A lysine on a strand of beta-L-arabinobiosidase (HypBA2), from Bifidobacterium longum subsp. longum, meets both chains of the starting antibody Fv.

Target: TNVDSASKSTTNVAKDADVTGTTYAEKDTNYPAKNAVDGKTVMESFWGTKGSENKTDTLNIKFKDGKQKIDDIRLYFYQSSSSQTISGYAEPANYKLEYQKDDGTWAPIADQVRTPNYAGANYNRIQFTPVETTTIRVTFTPQAGMAVGVKEIEAYNT

Starting design: VH: QVQLVQSGAEVKKPGASVKVSCKAFGYTFTGHGLHWVRQAPGQGLEWVGWINPNSGDTNYAQKFQGRVTMTRDTSISTAYMELSRLRSDDTAVYYCARVRWGYDAFDIWGQGTMVTVSS VL: DIQMTQSPSSVSASVGDRVTIACRASESISSYLNWYQQRPGKAPQLLIYAASRLQSGVPSRFSGSGSGTDFTLTINSLQPEDFATYYCQQSYYYPWTFGGGTKLEIK

Computed backbone of the complex, before any changes:
Amino acid sequence: TNVDSASKSTTNVAKDADVTGTTYAEKDTNYPAKNAVDGKTVMESFWGTKGSENKTDTLNIKFKDGKQKIDDIRLYFYQSSSSQTISGYAEPANYKLEYQKDDGTWAPIADQVRTPNYAGANYNRIQFTPVETTTIRVTFTPQAGMAVGVKEIEAYNT
Amino acid sequence: QVQLVQSGAEVKKPGASVKVSCKAFGYTFTGHGLHWVRQAPGQGLEWVGWINPNSGDTNYAQKFQGRVTMTRDTSISTAYMELSRLRSDDTAVYYCARVRWGYDAFDIWGQGTMVTVSS
Amino acid sequence: DIQMTQSPSSVSASVGDRVTIACRASESISSYLNWYQQRPGKAPQLLIYAASRLQSGVPSRFSGSGSGTDFTLTINSLQPEDFATYYCQQSYYYPWTFGGGTKLEIK
Repeated sequence: TNVDSASKSTTNVAKDADVTGTTYAEKDTNYPAKNAVDGKTVMESFWGTKGSENKTDTLNIKFKDGKQKIDDIRLYFYQSSSSQTISGYAEPANYKLEYQKDDGTWAPIADQVRTPNYAGANYNRIQFTPVETTTIRVTFTPQAGMAVGVKEIEAYNT
Repeated sequence: QVQLVQSGAEVKKPGASVKVSCKAFGYTFTGHGLHWVRQAPGQGLEWVGWINPNSGDTNYAQKFQGRVTMTRDTSISTAYMELSRLRSDDTAVYYCARVRWGYDAFDIWGQGTMVTVSS
Repeated sequence: DIQMTQSPSSVSASVGDRVTIACRASESISSYLNWYQQRPGKAPQLLIYAASRLQSGVPSRFSGSGSGTDFTLTINSLQPEDFATYYCQQSYYYPWTFGGGTKLEIK
């Protein structure tokens, strides 16, 4: 796949990514990790961490077309206040964005500009100094007593 | 100039409560997490908890759960930490600190507020 | 809770020396390790964030390295104003926890 500037603003490279390595969703048959990369931001298509005993859970996103240049991530959270039948979900208290380096180790994504700065209730846009990587991961710390639901994560070269 | 300015020193008896203020200058108060860290005399640093100044949501270290309350007044860009049922081992300097998002580091600290608990 | 073990607890060194301070986490914290300097009677100040990134305004003689569980702060040419206590701190898991500190004394 060509990663030049001509394809930047229109291609979500996270769509249909390999989510193997996601810490909880492999165990939850109701809200699996693939829902976070299926291109849908509707309420009931989300990766959910309800029932997890982990202090944090990590969504792992390996791009299906290999190494990509990205500078723009969009995160969409599920909130239970938007549904009478699905309880216990709120935006995370914190989220950490990392990319995988060529040597297989992980680094925080540099120079992040977050809109909003805190984890916003629904839509979050994170712009950063471009990285070239095959894989990103996002680690979520839930609010006390709550679980995290991710409706979608998107990645762009803008 | 970005800074956090805290209220003055307090002397309290065991069983009382104390409320420390932390006023933010030079940045958008509601856009950054605000944490509280304490340091007993001659000791290291201990995290107390944090508040999201936009939503008012809080997270406390389990050690302080039930005794600490963190609040804020967004109209005056001020955060508060109230610690109740004080004991002598609560004697410490209490700092407020702003979090640098993305890396989660304390990039701005208040000057500290000494709270002394003695009979 | 993540235990942060810092060594040595104190060190005496001369102006111009290279000083190395170690910090070890009880489990992996990726690169979410910060270093602070605290001069006597003052609030801590951020030196290094994300294990190796230098905070704006901090002299280049300070550097950090490591990932996972083992981290190092290095001061390459010790200056008189570097006399202080240094703390490492992890921000990967709540509660955020600090190392026990390293007091640097100038000979």

All structures and effects on binding here are computed, not measured. Numbering is sequential along each chain. Binder residues are marked heavy or light; unmarked residues are the target's. Each design is compared with the reference, the best so far.

Q: What does light Y92W/W96Y do in CDR-L3? Light Y92 rests against K96, while light W96 has no stable target contact.

A: Predicted affinity rises sharply, and this becomes the reference. Light W92 keeps the K96 packing, adds a backbone hydrogen bond to it and reaches T139; light Y96 grazes N94 and K96. Exchanging ring sizes may seat the loop better around the lysine.

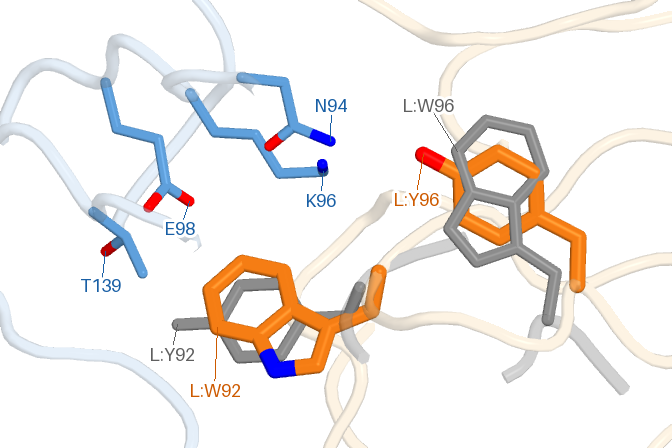
Light Y92W/W96Y near N94, K96, E98 and T139, with old side chains gray, new ones orange and target residues blue. Dashes in these pictures mark polar contacts in a single prediction; the text counts only contacts that most of the models share.

Q: What about heavy G31L/N54L/W101Y with light E27D/Y32M? Heavy G31 and heavy W101 contact N117, and heavy N54 hydrogen-bonds to Y118. Light Y32 covers K96, E98 and P108; light E27 has no steady partner.

A: The design ranks far lower and is dropped. Its pose is too uncertain to read contacts from or to blame any one replacement.

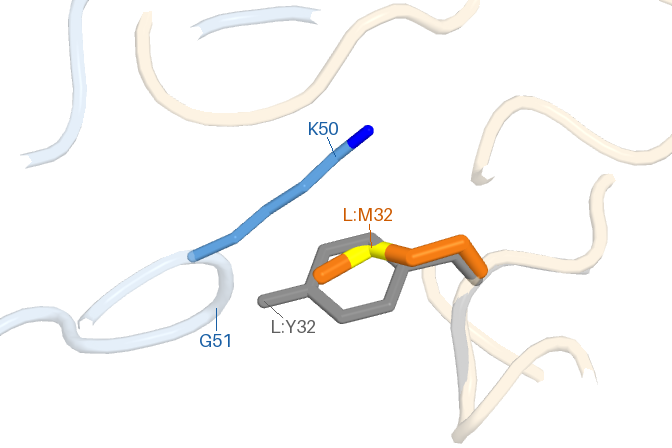
Light Y32M near K50 and G51, with the old binder superimposed on the new pose.

Q: How does heavy G33A with light Y93T fare? The CDR-H1 glycine has no lasting contact; the tyrosine lies against K55, T56 and T141.

A: Predicted affinity holds level, and the reference stays. Heavy A33 makes a backbone hydrogen bond to Y118, while light T93 only brushes K55 and T56. Gains and losses may cancel.

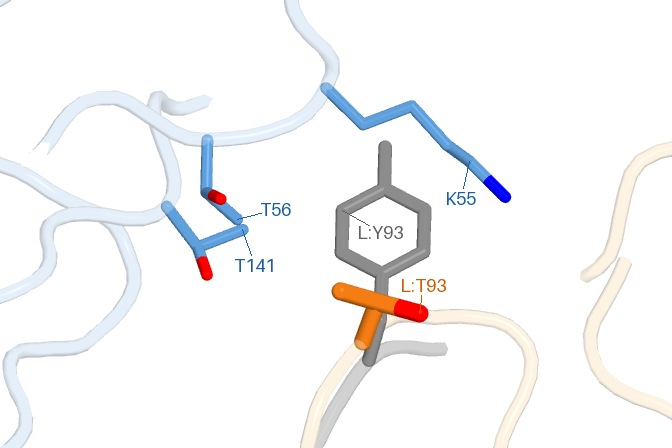
Light Y93T beside K55, T56 and T141.

Q: What follows from heavy D57N with light Y96W? The CDR-H2 aspartate skims Q143, and the tyrosine skims N94 and K96.

A: The modelled interaction gets weaker, so neither is kept. Heavy N57 hydrogen-bonds to Q143, but light W96 finds no steady partner and light Y93 loses T56 and T141. The bulkier ring may displace CDR-L3.

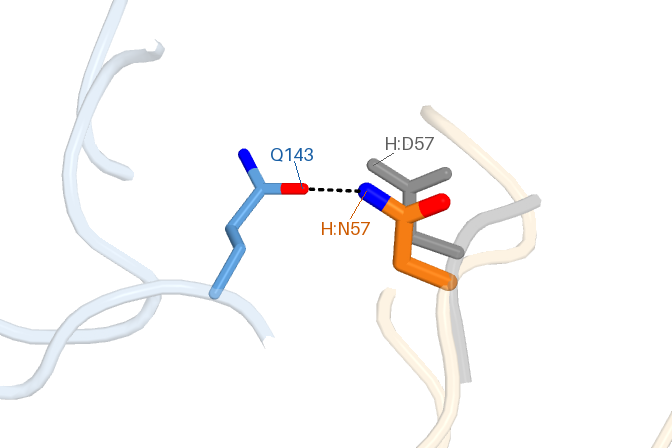
Heavy D57N beside Q143.

Q: And heavy G33A/N54Y with light Y96W? Of the old residues, only heavy N54 has a firm contact, packing against and hydrogen-bonding to Y118.

A: This is predicted to impair binding and is discarded. Heavy Y54 keeps the packing without the hydrogen bond, although the heavy A33 backbone supplies one. Light Y94 loses T141, again suggesting that light W96 disturbs its loop.

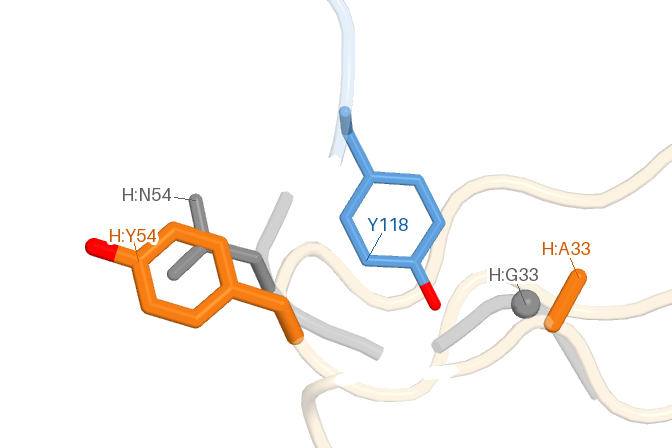
Heavy G33A/N54Y beside Y118.

Q: What does heavy G33A/D57N do, given that the old residues offer just a faint touch on Q143?

A: The ranking hardly moves, and the reference stands. Neither new residue holds a contact. Their neutrality here points toward light W96 as a liability in the previous two designs.

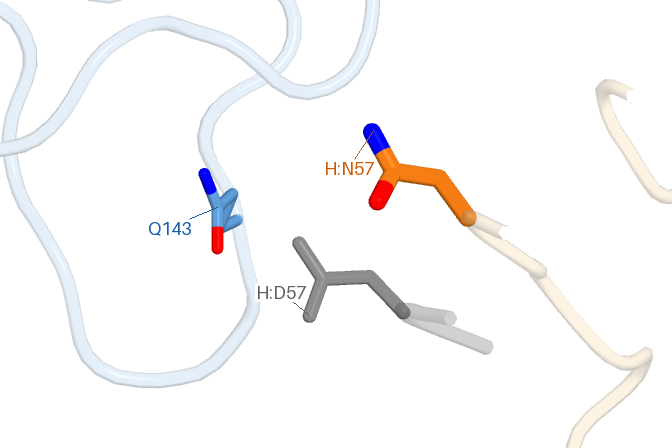
Heavy D57N near Q143.

Q: What of heavy G33A/D57N/N59I/R100Y with light Y93T? These heavy positions offer only that touch on Q143, while light Y93 covers K55, T56 and T141.

A: It ranks slightly higher, and all five replacements enter the reference. Heavy N57 hydrogen-bonds to Q143, heavy I59 grazes A93, and heavy W50 settles against A93. Light T93 makes less contact, but the light Y94 backbone now bonds to K55. Small adjustments probably add up, with none isolated as the cause.

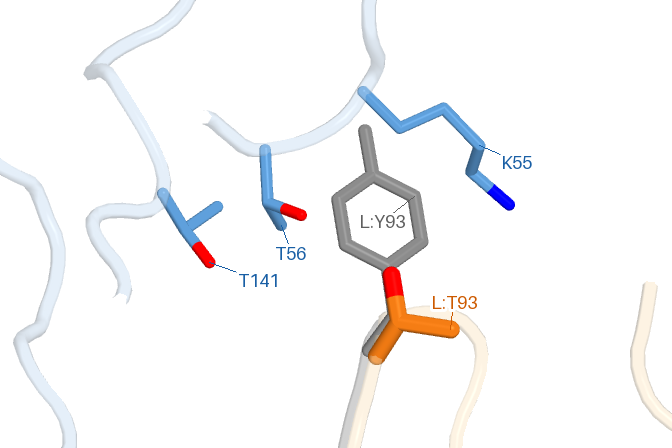
Light Y93T near K55, T56 and T141.

Q: How does heavy H32Y/W101H/G102A compare? Heavy H32 brushes N117; in CDR-H3, heavy W101 leans on N117 and heavy G102 skims Q112 and R114.

A: Predicted binding is about the same, so nothing carries forward. Both new rings meet N117, heavy H101 also reaches Y118, and heavy A102 rests on Q112. Extra packing on these polar loop residues seems to add little.

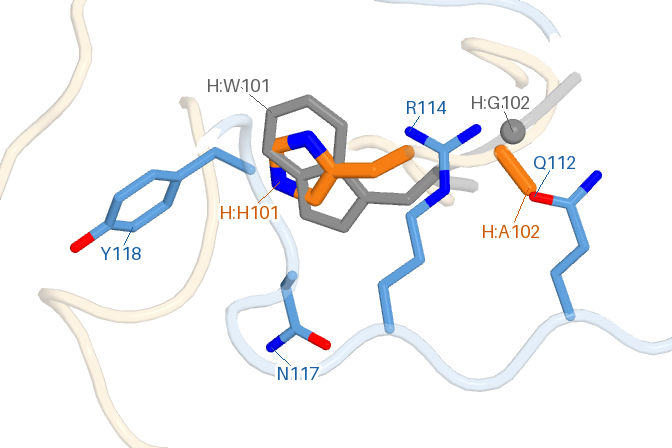
Heavy W101H/G102A among Q112, R114, N117 and Y118.

Q: What does heavy G102A do alone, where glycine lightly touches Q112 and R114?

A: It ranks level with the reference, which stays. The added methyl meets Q112, but heavy Y103 loses its P108 packing and its bond to the D111 backbone, perhaps an even trade.

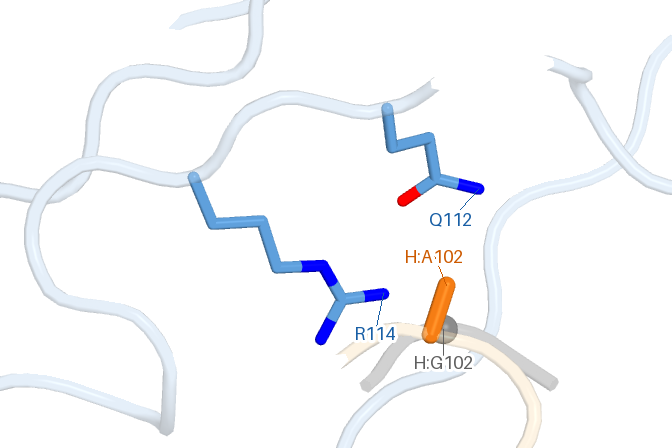
Heavy G102A beside Q112 and R114.

Q: And heavy W101H/G102A, changing the ring on N117 together with the glycine near Q112 and R114?

A: The modelled interaction is essentially unchanged, and the pair is set aside. Heavy H101 contacts N117 and Y118, and heavy A102 contacts Q112, while heavy Y103 leaves P108. A smaller aromatic ring apparently suffices here.

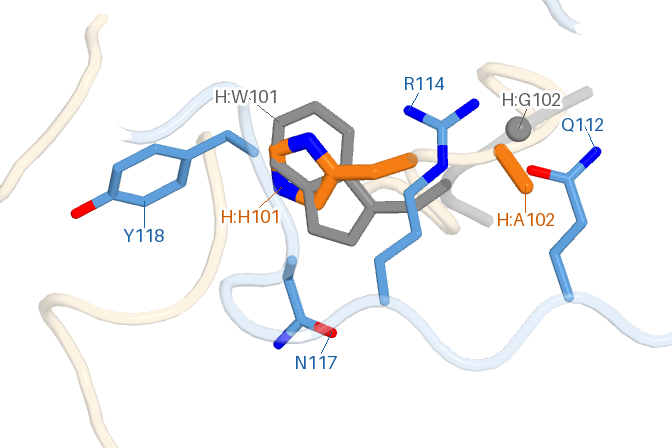
Heavy W101H/G102A near Q112, R114, N117 and Y118.

Q: What happens with heavy I59N and light A50Y? The isoleucine grazes A93, and the CDR-L2 alanine grazes P108.

A: Predicted affinity falls steeply, and the reference is retained. Heavy N59 brushes A144. Light Y50 hydrogen-bonds to E98 and covers A107 and P108, but light S31 and light Y32 lose P108, and heavy Y103 loses its bond to the I109 backbone. The large ring probably crowds out its neighbours.

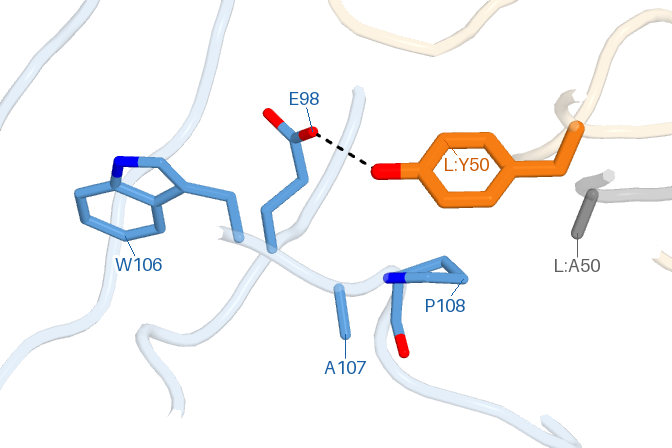
Light A50Y among E98, W106, A107 and P108.

Q: Where does heavy I59N/V99L land? Heavy I59 just reaches A93; heavy V99, in CDR-H3, has no stable contact.

A: It ranks about equal and is not adopted. Neither new side chain engages the target steadily. Since heavy I59N is tolerated here, light A50Y is the likelier cause of the previous fall.

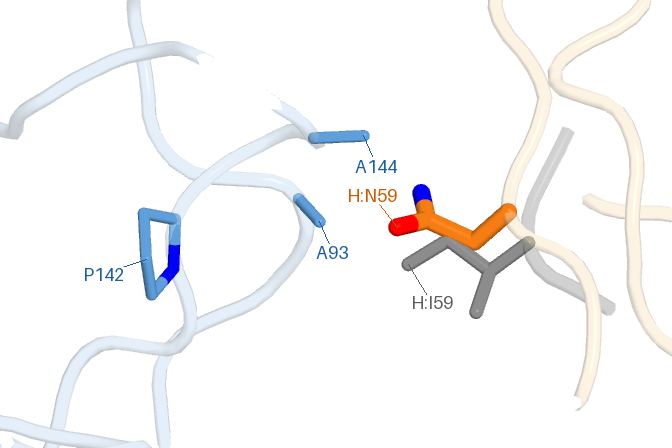
Heavy I59N near A93, P142 and A144.

Q: What comes of light R53W/Y96N? The CDR-L2 arginine skims A110, and the tyrosine skims N94 and K96.

A: The modelled interaction gets slightly stronger, making this the reference. Light W53 lies against P108 and A110, a nonpolar patch suited to an indole. Light N96 has no steady contact, but heavy W101 and heavy D104 now engage N94, perhaps given more room. Either replacement could be responsible.

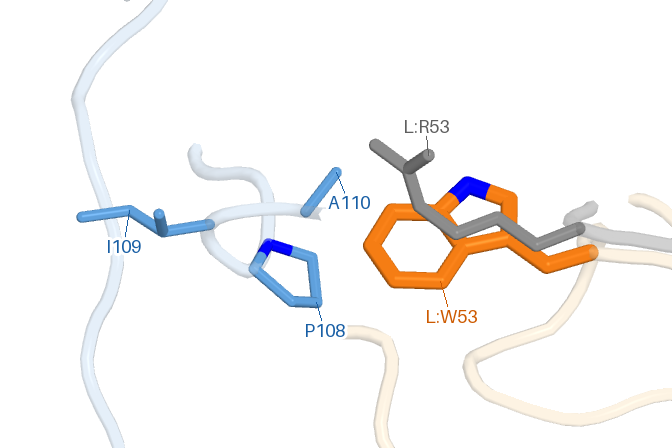
Light R53W beside P108, I109 and A110.

Q: What does heavy A33F do, where alanine has no lasting contact?

A: It is predicted to impair binding slightly and is left out. The phenyl ring reaches A93 and Y118, but heavy W101 loses N94 and Y118, and heavy Y103 loses Q112. It may compete with CDR-H3 for space.

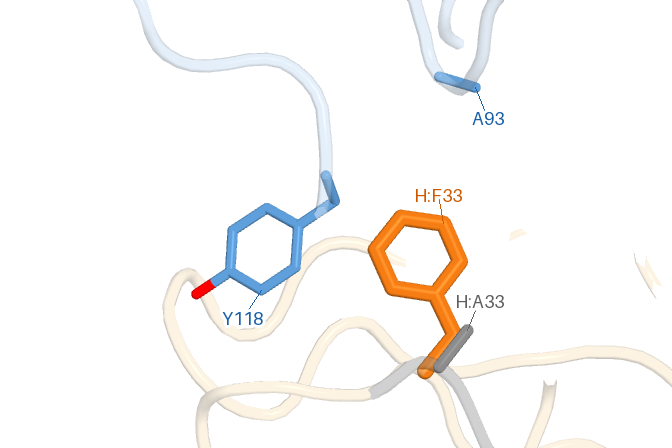
Heavy A33F beside A93 and Y118.

The best design carries heavy G33A/D57N/N59I/R100Y and light R53W/Y92W/Y93T/W96N. It ranks far higher than the start, with a confidently predicted interface.

Final design: VH: QVQLVQSGAEVKKPGASVKVSCKAFGYTFTGHALHWVRQAPGQGLEWVGWINPNSGNTIYAQKFQGRVTMTRDTSISTAYMELSRLRSDDTAVYYCARVYWGYDAFDIWGQGTMVTVSS VL: DIQMTQSPSSVSASVGDRVTIACRASESISSYLNWYQQRPGKAPQLLIYAASWLQSGVPSRFSGSGSGTDFTLTINSLQPEDFATYYCQQSWTYPNTFGGGTKLEIK

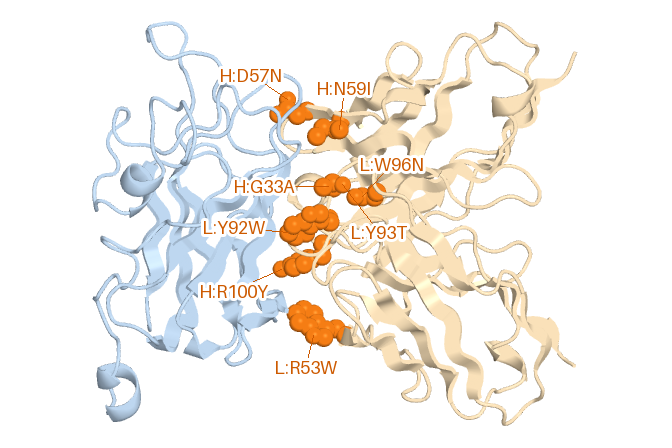
The final complex, with the target pale blue, the binder pale orange and side chains that differ from the start as orange spheres.

The predictions favor surrounding K96 with aromatic rings at light 32 and light 92, a salt bridge from heavy D104 and a backbone hydrogen bond from light S91. The patch around P108 suits flat rings at light 53 and heavy 103, where tyrosine also bonds to the I109 and D111 backbone. Light Y94 links K55, N94 and T141. Along the polar loops, tryptophan or histidine at heavy 101 covers N117, while asparagines at heavy 54 and heavy 57 hydrogen-bond to Y118 and Q143.

They also favor keeping light 50 and heavy 33 small, avoiding tryptophan at light 96, and not replacing several established contacts at once. Added bulk appears useful only where it leaves neighbouring contacts in place.